# Designing a minibinder for a rhodanese domain-containing protein

The target is a rhodanese domain-containing protein from Thoracicalcarea.

Target sequence: MHSLQAADFAAVKEAVDTGSATIVDVRNPGELQEEGKIPKAINLPLPELKQAMELSAEEFQQKYGCARPGQTEPLILHCKGGIRAAKAAGQLTESGYSNLKVYQGSFADWVSNGGPVEK

Starting binder sequence: EINLFEQIYNMFKEAKKKGDLEKFFKNILENDKFDPKDEEIVKALAQFYILVYLKYGINLDKKFEKYIKNPEKILKYVEKYGKEYLKEVEKYLQ

Predicted structure:
Amino acid sequence: MHSLQAADFAAVKEAVDTGSATIVDVRNPGELQEEGKIPKAINLPLPELKQAMELSAEEFQQKYGCARPGQTEPLILHCKGGIRAAKAAGQLTESGYSNLKVYQGSFADWVSNGGPVEK
Amino acid sequence: EINLFEQIYNMFKEAKKKGDLEKFFKNILENDKFDPKDEEIVKALAQFYILVYLKYGINLDKKFEKYIKNPEKILKYVEKYGKEYLKEVEKYLQ
Repeated sequence: MHSLQAADFAAVKEAVDTGSATIVDVRNPGELQEEGKIPKAINLPLPELKQAMELSAEEFQQKYGCARPGQTEPLILHCKGGIRAAKAAGQLTESGYSNLKVYQGSFADWVSNGGPVEK
Repeated sequence: EINLFEQIYNMFKEAKKKGDLEKFFKNILENDKFDPKDEEIVKALAQFYILVYLKYGINLDKKFEKYIKNPEKILKYVEKYGKEYLKEVEKYLQ
């Protein structure tokens, strides 16, 4: 029986400040547009996440504006409250990702702790 | 394999330790704009509801109803599949 590792606010802030992990926001793009995003987070919406991992490197770059994260790269997944991020972690694990953490309080916790928000 | 129901239960347990259950239910159930048509999420939430009711006496459809989006679908899953879901839930009742 396995549980995913969790990230807290401090781990996400370190990722923002130093690049220690890639922050992956699985919310719908409209949520980022309306509420803002965690700085440096890439947006891989949950409904298209599995398909995104099947794209060529060139297709991924064109669609998402960044390189697809490597399978051993430290990733921190988040959404608004944590449920979508937990599901995303399951999908990425099936796609071969081995270094995942879930920010369980997600964007709601980030805002409540005063984290900087980009709009 | 990652079990979504177990992950939601782990989130609940951490919130319970911190005394943050109202924040947990608000942030997770009301604010986490999950798609109510996502059957995996709905099944996991139904299993979670059964567990917390049986283990902690927490009735989500009465106590935290204001934070539940689309409660009718989740309750239908509990009614329709409750016996099947009990088998997976039973290992957490100890």

Every structure here is computed, and every verdict on binding is inferred from those predictions, with nothing measured.

## The first two helices and the following loop

Does mutating the binder's glutamine 7 to isoleucine and isoleucine 28 to methionine improve binding, or is it a liability?

Prediction: It improves binding. Gln7 touches target Ala86, while Ile7 reaches target Leu4 too, suggesting this greasy patch suits a nonpolar side chain. Met28 keeps target Ile83 but gives up Gly81. Neither mutation can take sole credit, and both enter the working design.

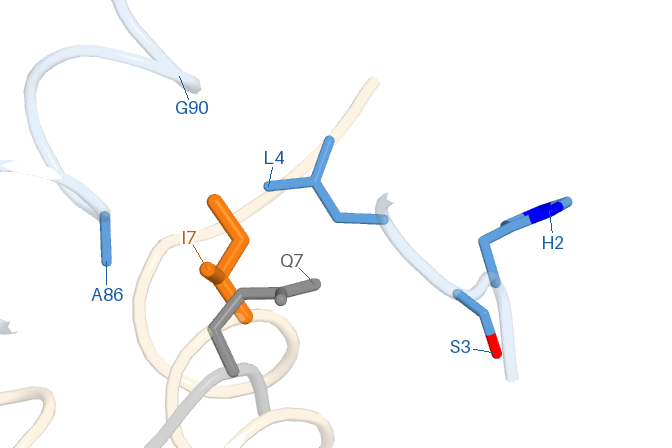
Glutamine 7 to isoleucine near target Leu4 and Ala86, with the old side chain gray, the new one orange and target residues blue. The close-ups each come from a single predicted structure, whose polar contacts are dashed; the text goes by what most predictions agree on, which may be fewer bonds.

Is the variant with asparagine 10 to serine and aspartate 32 to leucine a stronger or weaker binder than the working design?

Prediction: Much weaker, with no reliable placement on the target. Asn10 only rests against target Ser3, but Asp32 hydrogen-bonds to the backbone of target Gly82, Ile83 and Arg84 and pairs with the arginine's charge. Leucine can do neither, making it the likelier culprit.

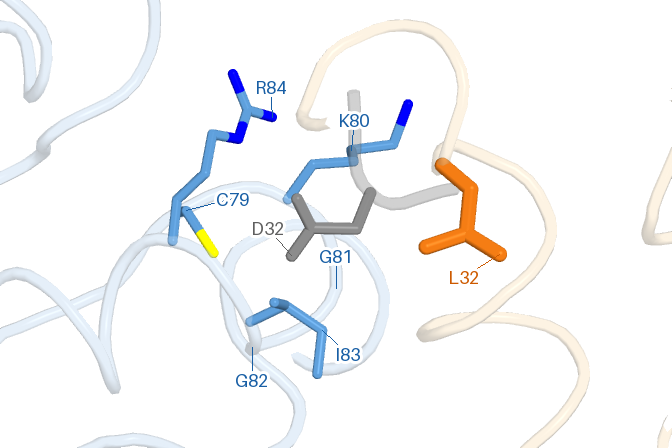
Aspartate 32 to leucine, overlaid on the earlier pose beside target Cys79 through Arg84.

What do leucine 4 to tyrosine and isoleucine 7 to asparagine do to the interaction?

Prediction: They loosen it. The binder's Tyr4 trades target Ala86 for Gly90 while keeping Lys87. Asn7 retains its neighbors and adds a hydrogen bond to the Ala86 backbone, which apparently cannot compensate for making this patch more polar.

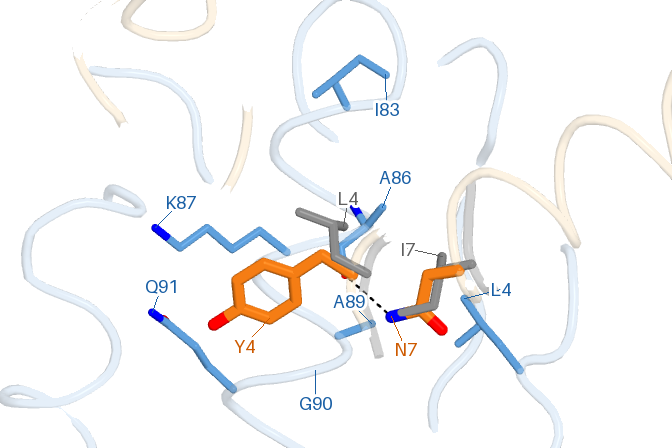
Leucine 4 to tyrosine and isoleucine 7 to asparagine near target Leu4, Ala86, Lys87 and Gly90.

## The amino terminus and helix 1

Do isoleucine 2 to valine, phenylalanine 34 to tyrosine, asparagine 70 to aspartate and proline 71 to arginine give the target a stronger partner?

Prediction: Yes, a stronger partner. Ile2 touches target Thr93, whereas the smaller Val2 settles against Gly90, Thr93 and Glu94. Tyr34 keeps the phenylalanine's contacts with target Ile83 and Arg84, and positions 70 and 71 make no lasting contact. The valine's fit may explain the gain, though it is not tested alone. All four carry forward.

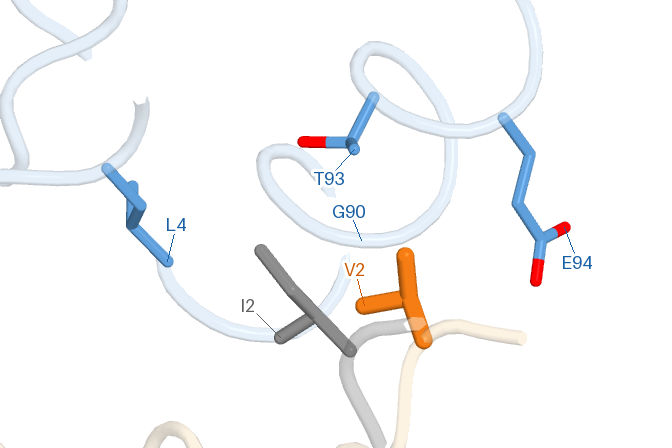
Isoleucine 2 to valine beside target Gly90, Thr93 and Glu94.

How does the variant with leucine 4 to glycine and glutamate 14 to histidine fare against the working design?

Prediction: It fares far worse, and its position on the target is uncertain. Glu14 only grazes target Ala6, while the binder's Leu4 covers target Ala86 and Lys87. Glycine removes that side chain and tends to destabilize helices, so it probably does more of the damage.

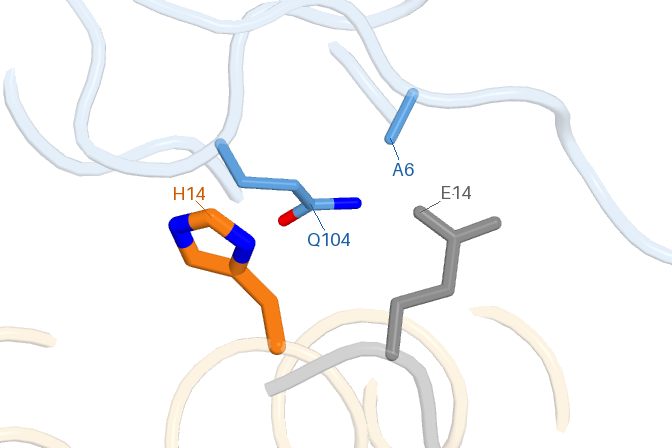
Glutamate 14 to histidine near target Ala6 and Gln104.

Do isoleucine 7 to leucine, lysine 16 to glutamate, methionine 28 to isoleucine and phenylalanine 48 to leucine help binding or hurt it?

Prediction: Neither; the set is about neutral. Leu7 still meets target Leu4 and Ala86, Ile28 still meets Ile83, and positions 16 and 48 remain out of steady contact. Similar hydrophobic side chains seem interchangeable here. The working design stays.

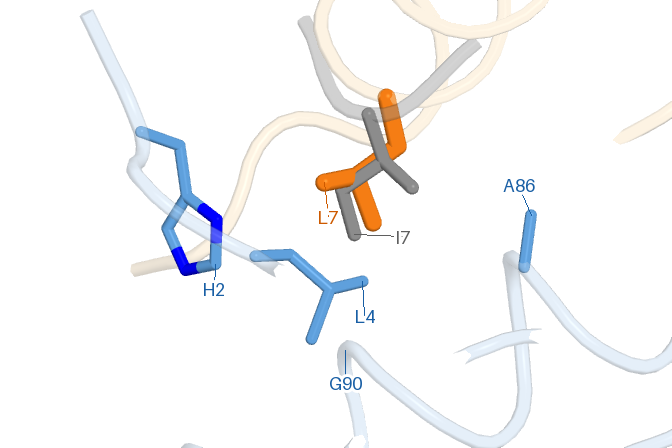
Isoleucine 7 to leucine near target Leu4 and Ala86.

## Around target Lys87 and along helix 1

Is the variant with aspartate 38 to asparagine and glutamate 40 to lysine stronger or weaker?

Prediction: Far weaker, with no dependable bound arrangement. Both original acids form salt bridges with target Lys87. Neutralizing one and reversing the other plausibly turns attraction into repulsion.

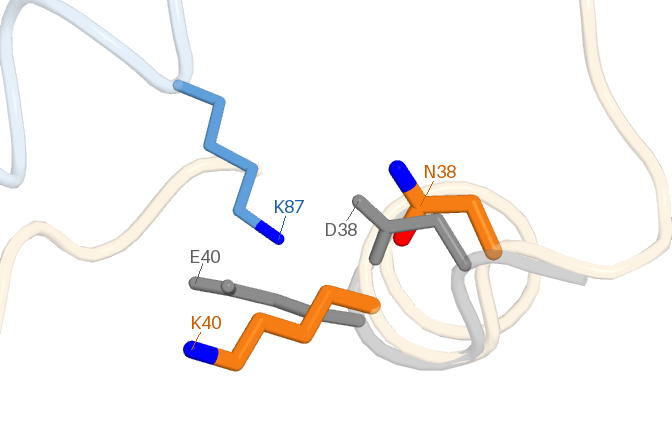
Aspartate 38 to asparagine and glutamate 40 to lysine, overlaid on the earlier pose at target Lys87.

What happens to the interaction with isoleucine 7 to alanine and glutamate 40 to alanine?

Prediction: It loosens greatly. Ala7 hardly reaches target Leu4 and Ala86, and Ala40 gives up the salt bridge to Lys87. A new hydrogen bond from binder Lys23 to target Ser112 evidently cannot offset these losses.

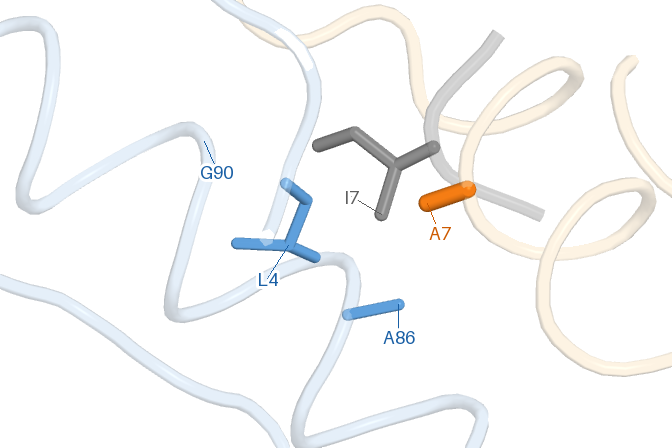
Isoleucine 7 to alanine near target Leu4 and Ala86.

Does the target get a stronger partner from glutamate 14 to asparagine and isoleucine 68 to phenylalanine?

Prediction: Yes, a stronger one. Asn14 brushes target Gln104 as well as Ala6, and position 68 has no steady contact before or after. The effect may be indirect: binder Ile8 now meets target Ile83 and Met11 gains a backbone hydrogen bond to Gln104, although binder Phe24 and Leu45 ease away. Both mutations join the working design.

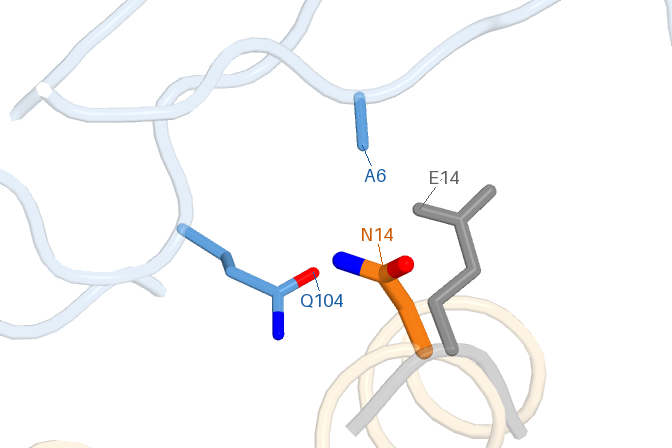
Glutamate 14 to asparagine near target Ala6 and Gln104.

How does the variant with isoleucine 7 to methionine and glutamate 40 to proline compare?

Prediction: It fares much worse. Met7 keeps the isoleucine's contacts and adds target Ala89, so suspicion falls on Pro40, which abandons target Lys87 and may disturb the start of helix 3.

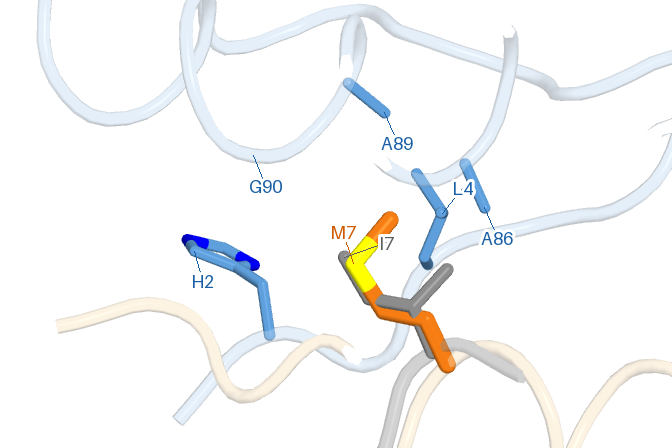
Isoleucine 7 to methionine near target Leu4, Ala86 and Ala89.

## Helix 2, the following loop and their neighbors

Are leucine 4 to phenylalanine, asparagine 31 to aspartate, aspartate 32 to valine and glutamate 40 to lysine an improvement or a liability?

Prediction: A severe liability, leaving no trustworthy pose. Valine cannot replace Asp32's bonds to the backbone of target Gly81 through Arg84, and an acid at neighboring position 31 brings no rescue. Lys40 also reverses the charge facing target Lys87, and Phe4 adds bulk by Ala86, so blame cannot be divided.

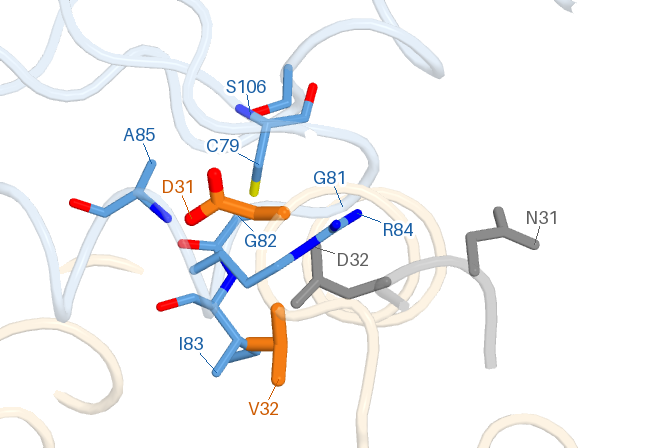
Asparagine 31 to aspartate and aspartate 32 to valine, overlaid on the earlier pose near target Gly81 through Arg84.

Do glutamate 1 to histidine and asparagine 27 to arginine make a stronger or weaker binder?

Prediction: Neither, about on par. Position 1 skims target Glu94 either way. Asn27 touches only target Gly81, while Arg27 extends to Gly105 and Ala108, forms a salt bridge with Asp109 and hydrogen-bonds to Ser112. Binder Asp32 loses its bond to target Gly82, perhaps cancelling the gain. Neither mutation is kept.

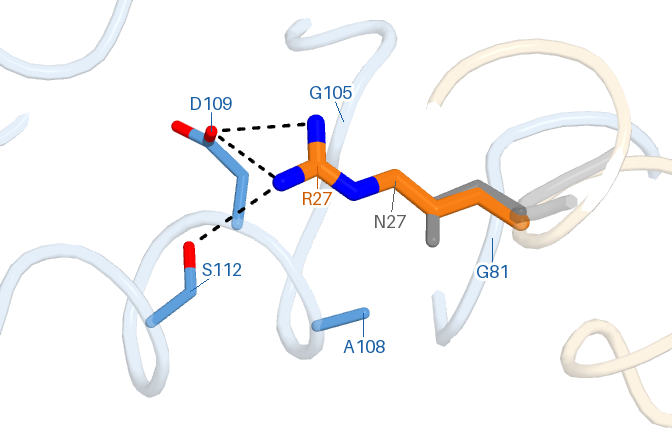
Asparagine 27 to arginine with target Gly81, Gly105, Ala108, Asp109 and Ser112.

What do leucine 4 to isoleucine, isoleucine 7 to leucine, phenylalanine 24 to glutamine and lysine 33 to asparagine do to the interaction?

Prediction: They loosen it sharply. Ile4 keeps its contacts and Leu7 adds target Val102 and Gln104, but Gln24 loses the phenylalanine's light touch on Gln104. Asn33 hydrogen-bonds to target Glu31 while forfeiting the salt bridge to Glu35. Binder Ile8 and Met11 also lose contacts, suggesting helix 1 sits less well.

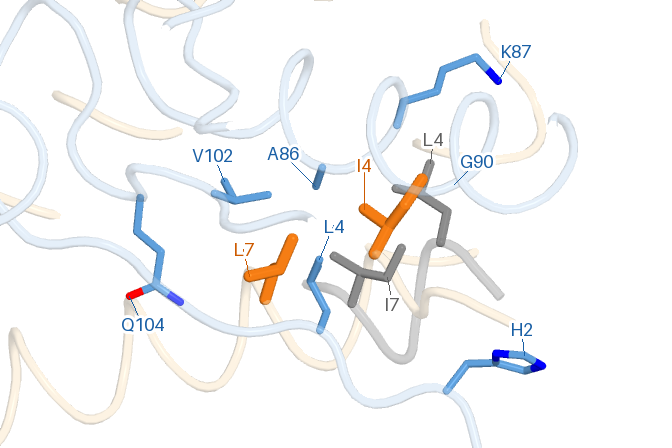
Leucine 4 to isoleucine and isoleucine 7 to leucine near target Ala86, Lys87, Val102 and Gln104.

Would methionine 11 to glutamate and asparagine 31 to tryptophan give the target a stronger partner?

Prediction: No, a far weaker one, and the binder shifts. Glu11 still touches target Gln104 but loses the backbone hydrogen bond and the contact with Gly82. Trp31 lacks even the asparagine's faint contacts with target Lys80 and Ala108. Either the new charge or the bulky ring could be responsible.

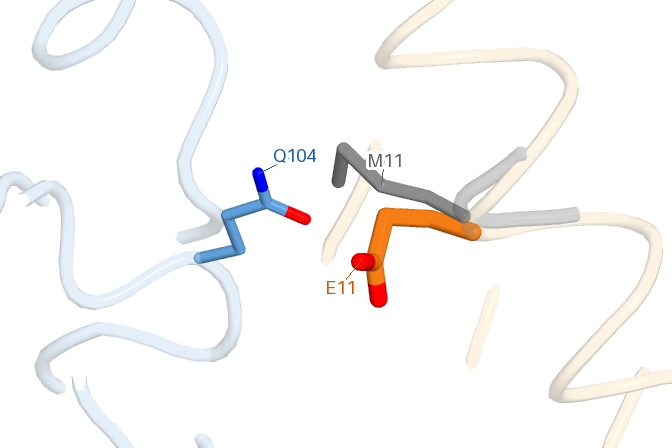
Methionine 11 to glutamate at target Gln104, with the old binder overlaid on the new pose.

How does the variant with glutamate 6 to asparagine, asparagine 27 to leucine, methionine 28 to phenylalanine and aspartate 32 to isoleucine fare?

Prediction: Far worse, with no convincing docked position. Glu6 has no steady contact to lose, while Asn27 and Met28 rest on target Gly81 and Ile83. The likeliest problem is Ile32, which offers nothing to the target's backbone amides or the charge of Arg84.

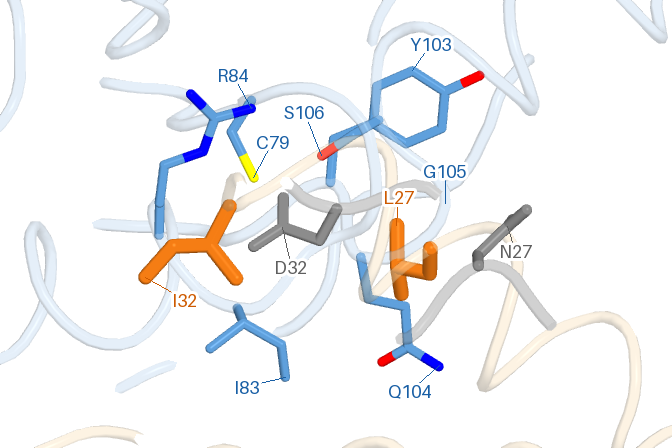
Asparagine 27 to leucine and aspartate 32 to isoleucine, overlaid on the earlier pose near target Ile83, Arg84 and Gly105.

Do lysine 18 to leucine, phenylalanine 24 to glycine, aspartate 32 to alanine and leucine 45 to isoleucine improve binding, or are they a liability?

Prediction: They are a major liability, and the binder cannot be reliably placed. Lys18, Phe24 and Leu45 only skim the target, though glycine may unsettle helix 2. Small alanine does no better at position 32 than larger replacements, suggesting the missing carboxylate matters more than crowding.

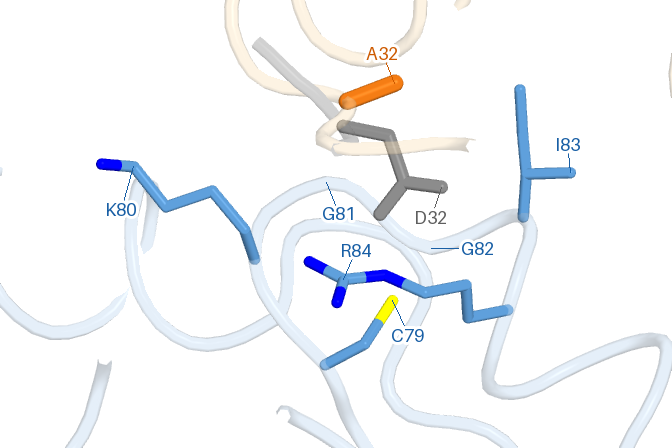
Aspartate 32 to alanine beside target Cys79 through Arg84.

## The rim of the interface

Is the variant with alanine 15 to serine and lysine 23 to arginine stronger or weaker than the working design?

Prediction: Much weaker. Ser15 grazes target Gln104 as alanine does, and Arg23 loses slight contacts with Asp109 and Ser112. Some packing is gained elsewhere, while binder Ile8 and Asn27 let go of the target. These modest changes do not explain so large a drop.

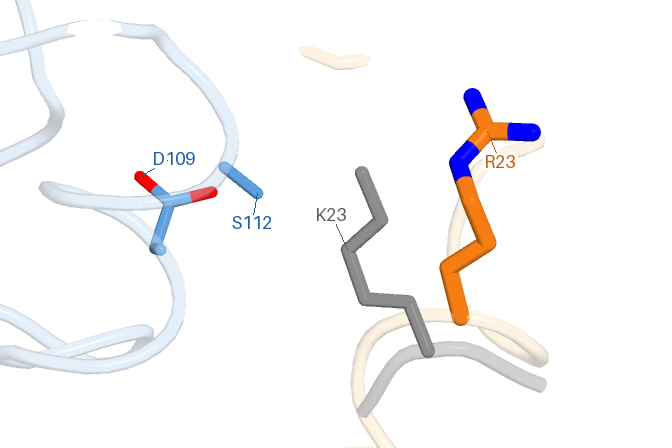
Lysine 23 to arginine near target Asp109 and Ser112.

What do lysine 18 to aspartate and phenylalanine 24 to histidine do to the interaction?

Prediction: They loosen it greatly. Faint contacts with target Asp8 and Gln104 disappear, and binder Asn27 and Glu40 lose packing. Asp18 may be repelled by target Asp8, or Phe24 may support the binder's own fold; the contacts alone cannot say.

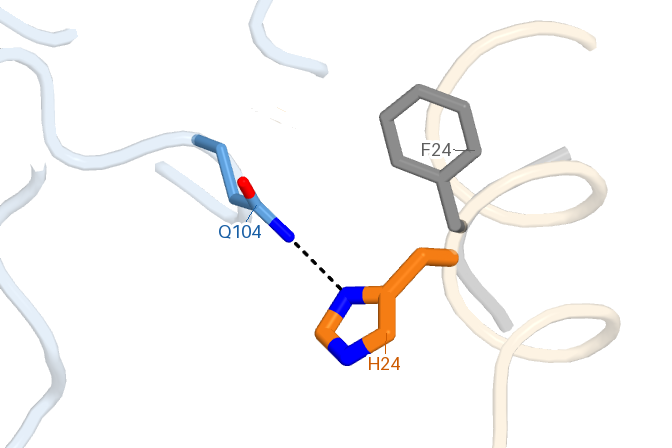
Phenylalanine 24 to histidine near target Gln104.

Do valine 2 to leucine, glutamate 6 to arginine, alanine 15 to serine and glutamate 40 to alanine give the target a stronger partner?

Prediction: No, a much weaker one. Leu2 leaves target Gly90 but gains a backbone hydrogen bond to Glu94, and both it and Arg6 reach target Met1. Ser15 drifts from Gln104, and Ala40 loses the Lys87 salt bridge. Those last two mutations each appear in another poor variant, so both are suspects.

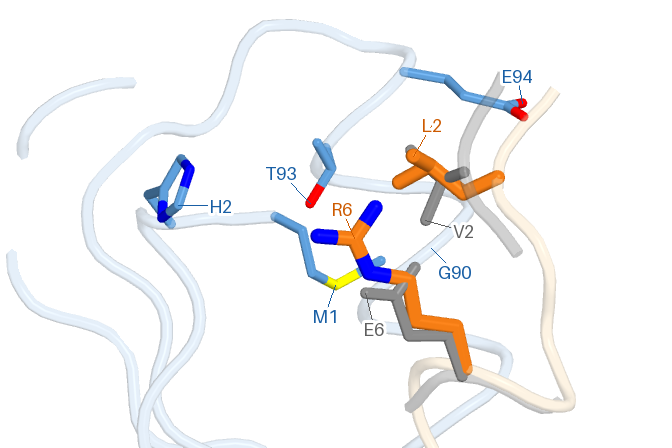
Valine 2 to leucine and glutamate 6 to arginine near target Met1, Gly90, Thr93 and Glu94.

## What the target wants

The best design is the working design completed by glutamate 14 to asparagine and isoleucine 68 to phenylalanine. It also carries Val2, Ile7, Met28, Tyr34, Asp70 and Arg71, and is predicted to bind far better than the start, with a confidently modelled interface.

Final binder sequence: EVNLFEIIYNMFKNAKKKGDLEKFFKNMLENDKYDPKDEEIVKALAQFYILVYLKYGINLDKKFEKYFKDREKILKYVEKYGKEYLKEVEKYLQ

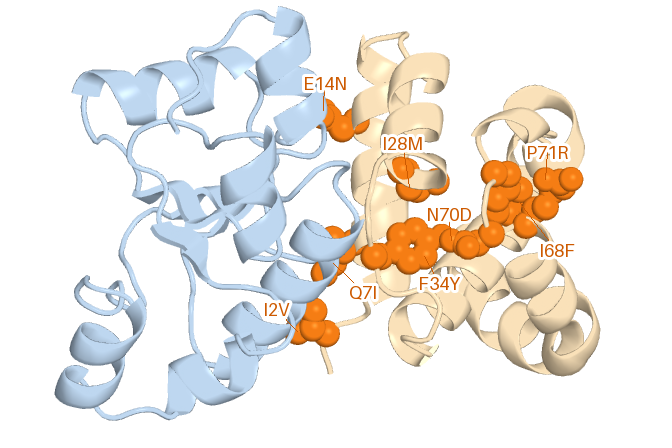
The final complex, with the target pale blue, the binder pale orange and side chains that differ from the start as orange spheres.

The predictions favor aspartate at binder position 32, bonded to the backbone of target Gly81 through Arg84 and paired with the arginine. They also favor acids at 38 and 40 facing target Lys87, and Lys33 opposite target Glu35. Every variant replacing Asp32 or Glu40 is predicted to be far weaker, though each carries other mutations too.

Around these charges, the predictions favor hydrophobic packing. Binder Leu4 and an isoleucine or leucine at 7 cover target Ala86. Binder Ile8, Met28, Tyr34 and Ile41 surround target Ile83, Met11 lies against Gly82 and Gln104, and compact Val2 fits by Gly90 and Thr93.

The changes to avoid, on these predictions, are removing or reversing the key acids, putting tiny or polar side chains at 4, 7 or 11, and casually replacing Ala15 or Phe24, whose light contacts may understate their roles. Extra contacts at the rim, like those of Arg27, need not bring any predicted gain.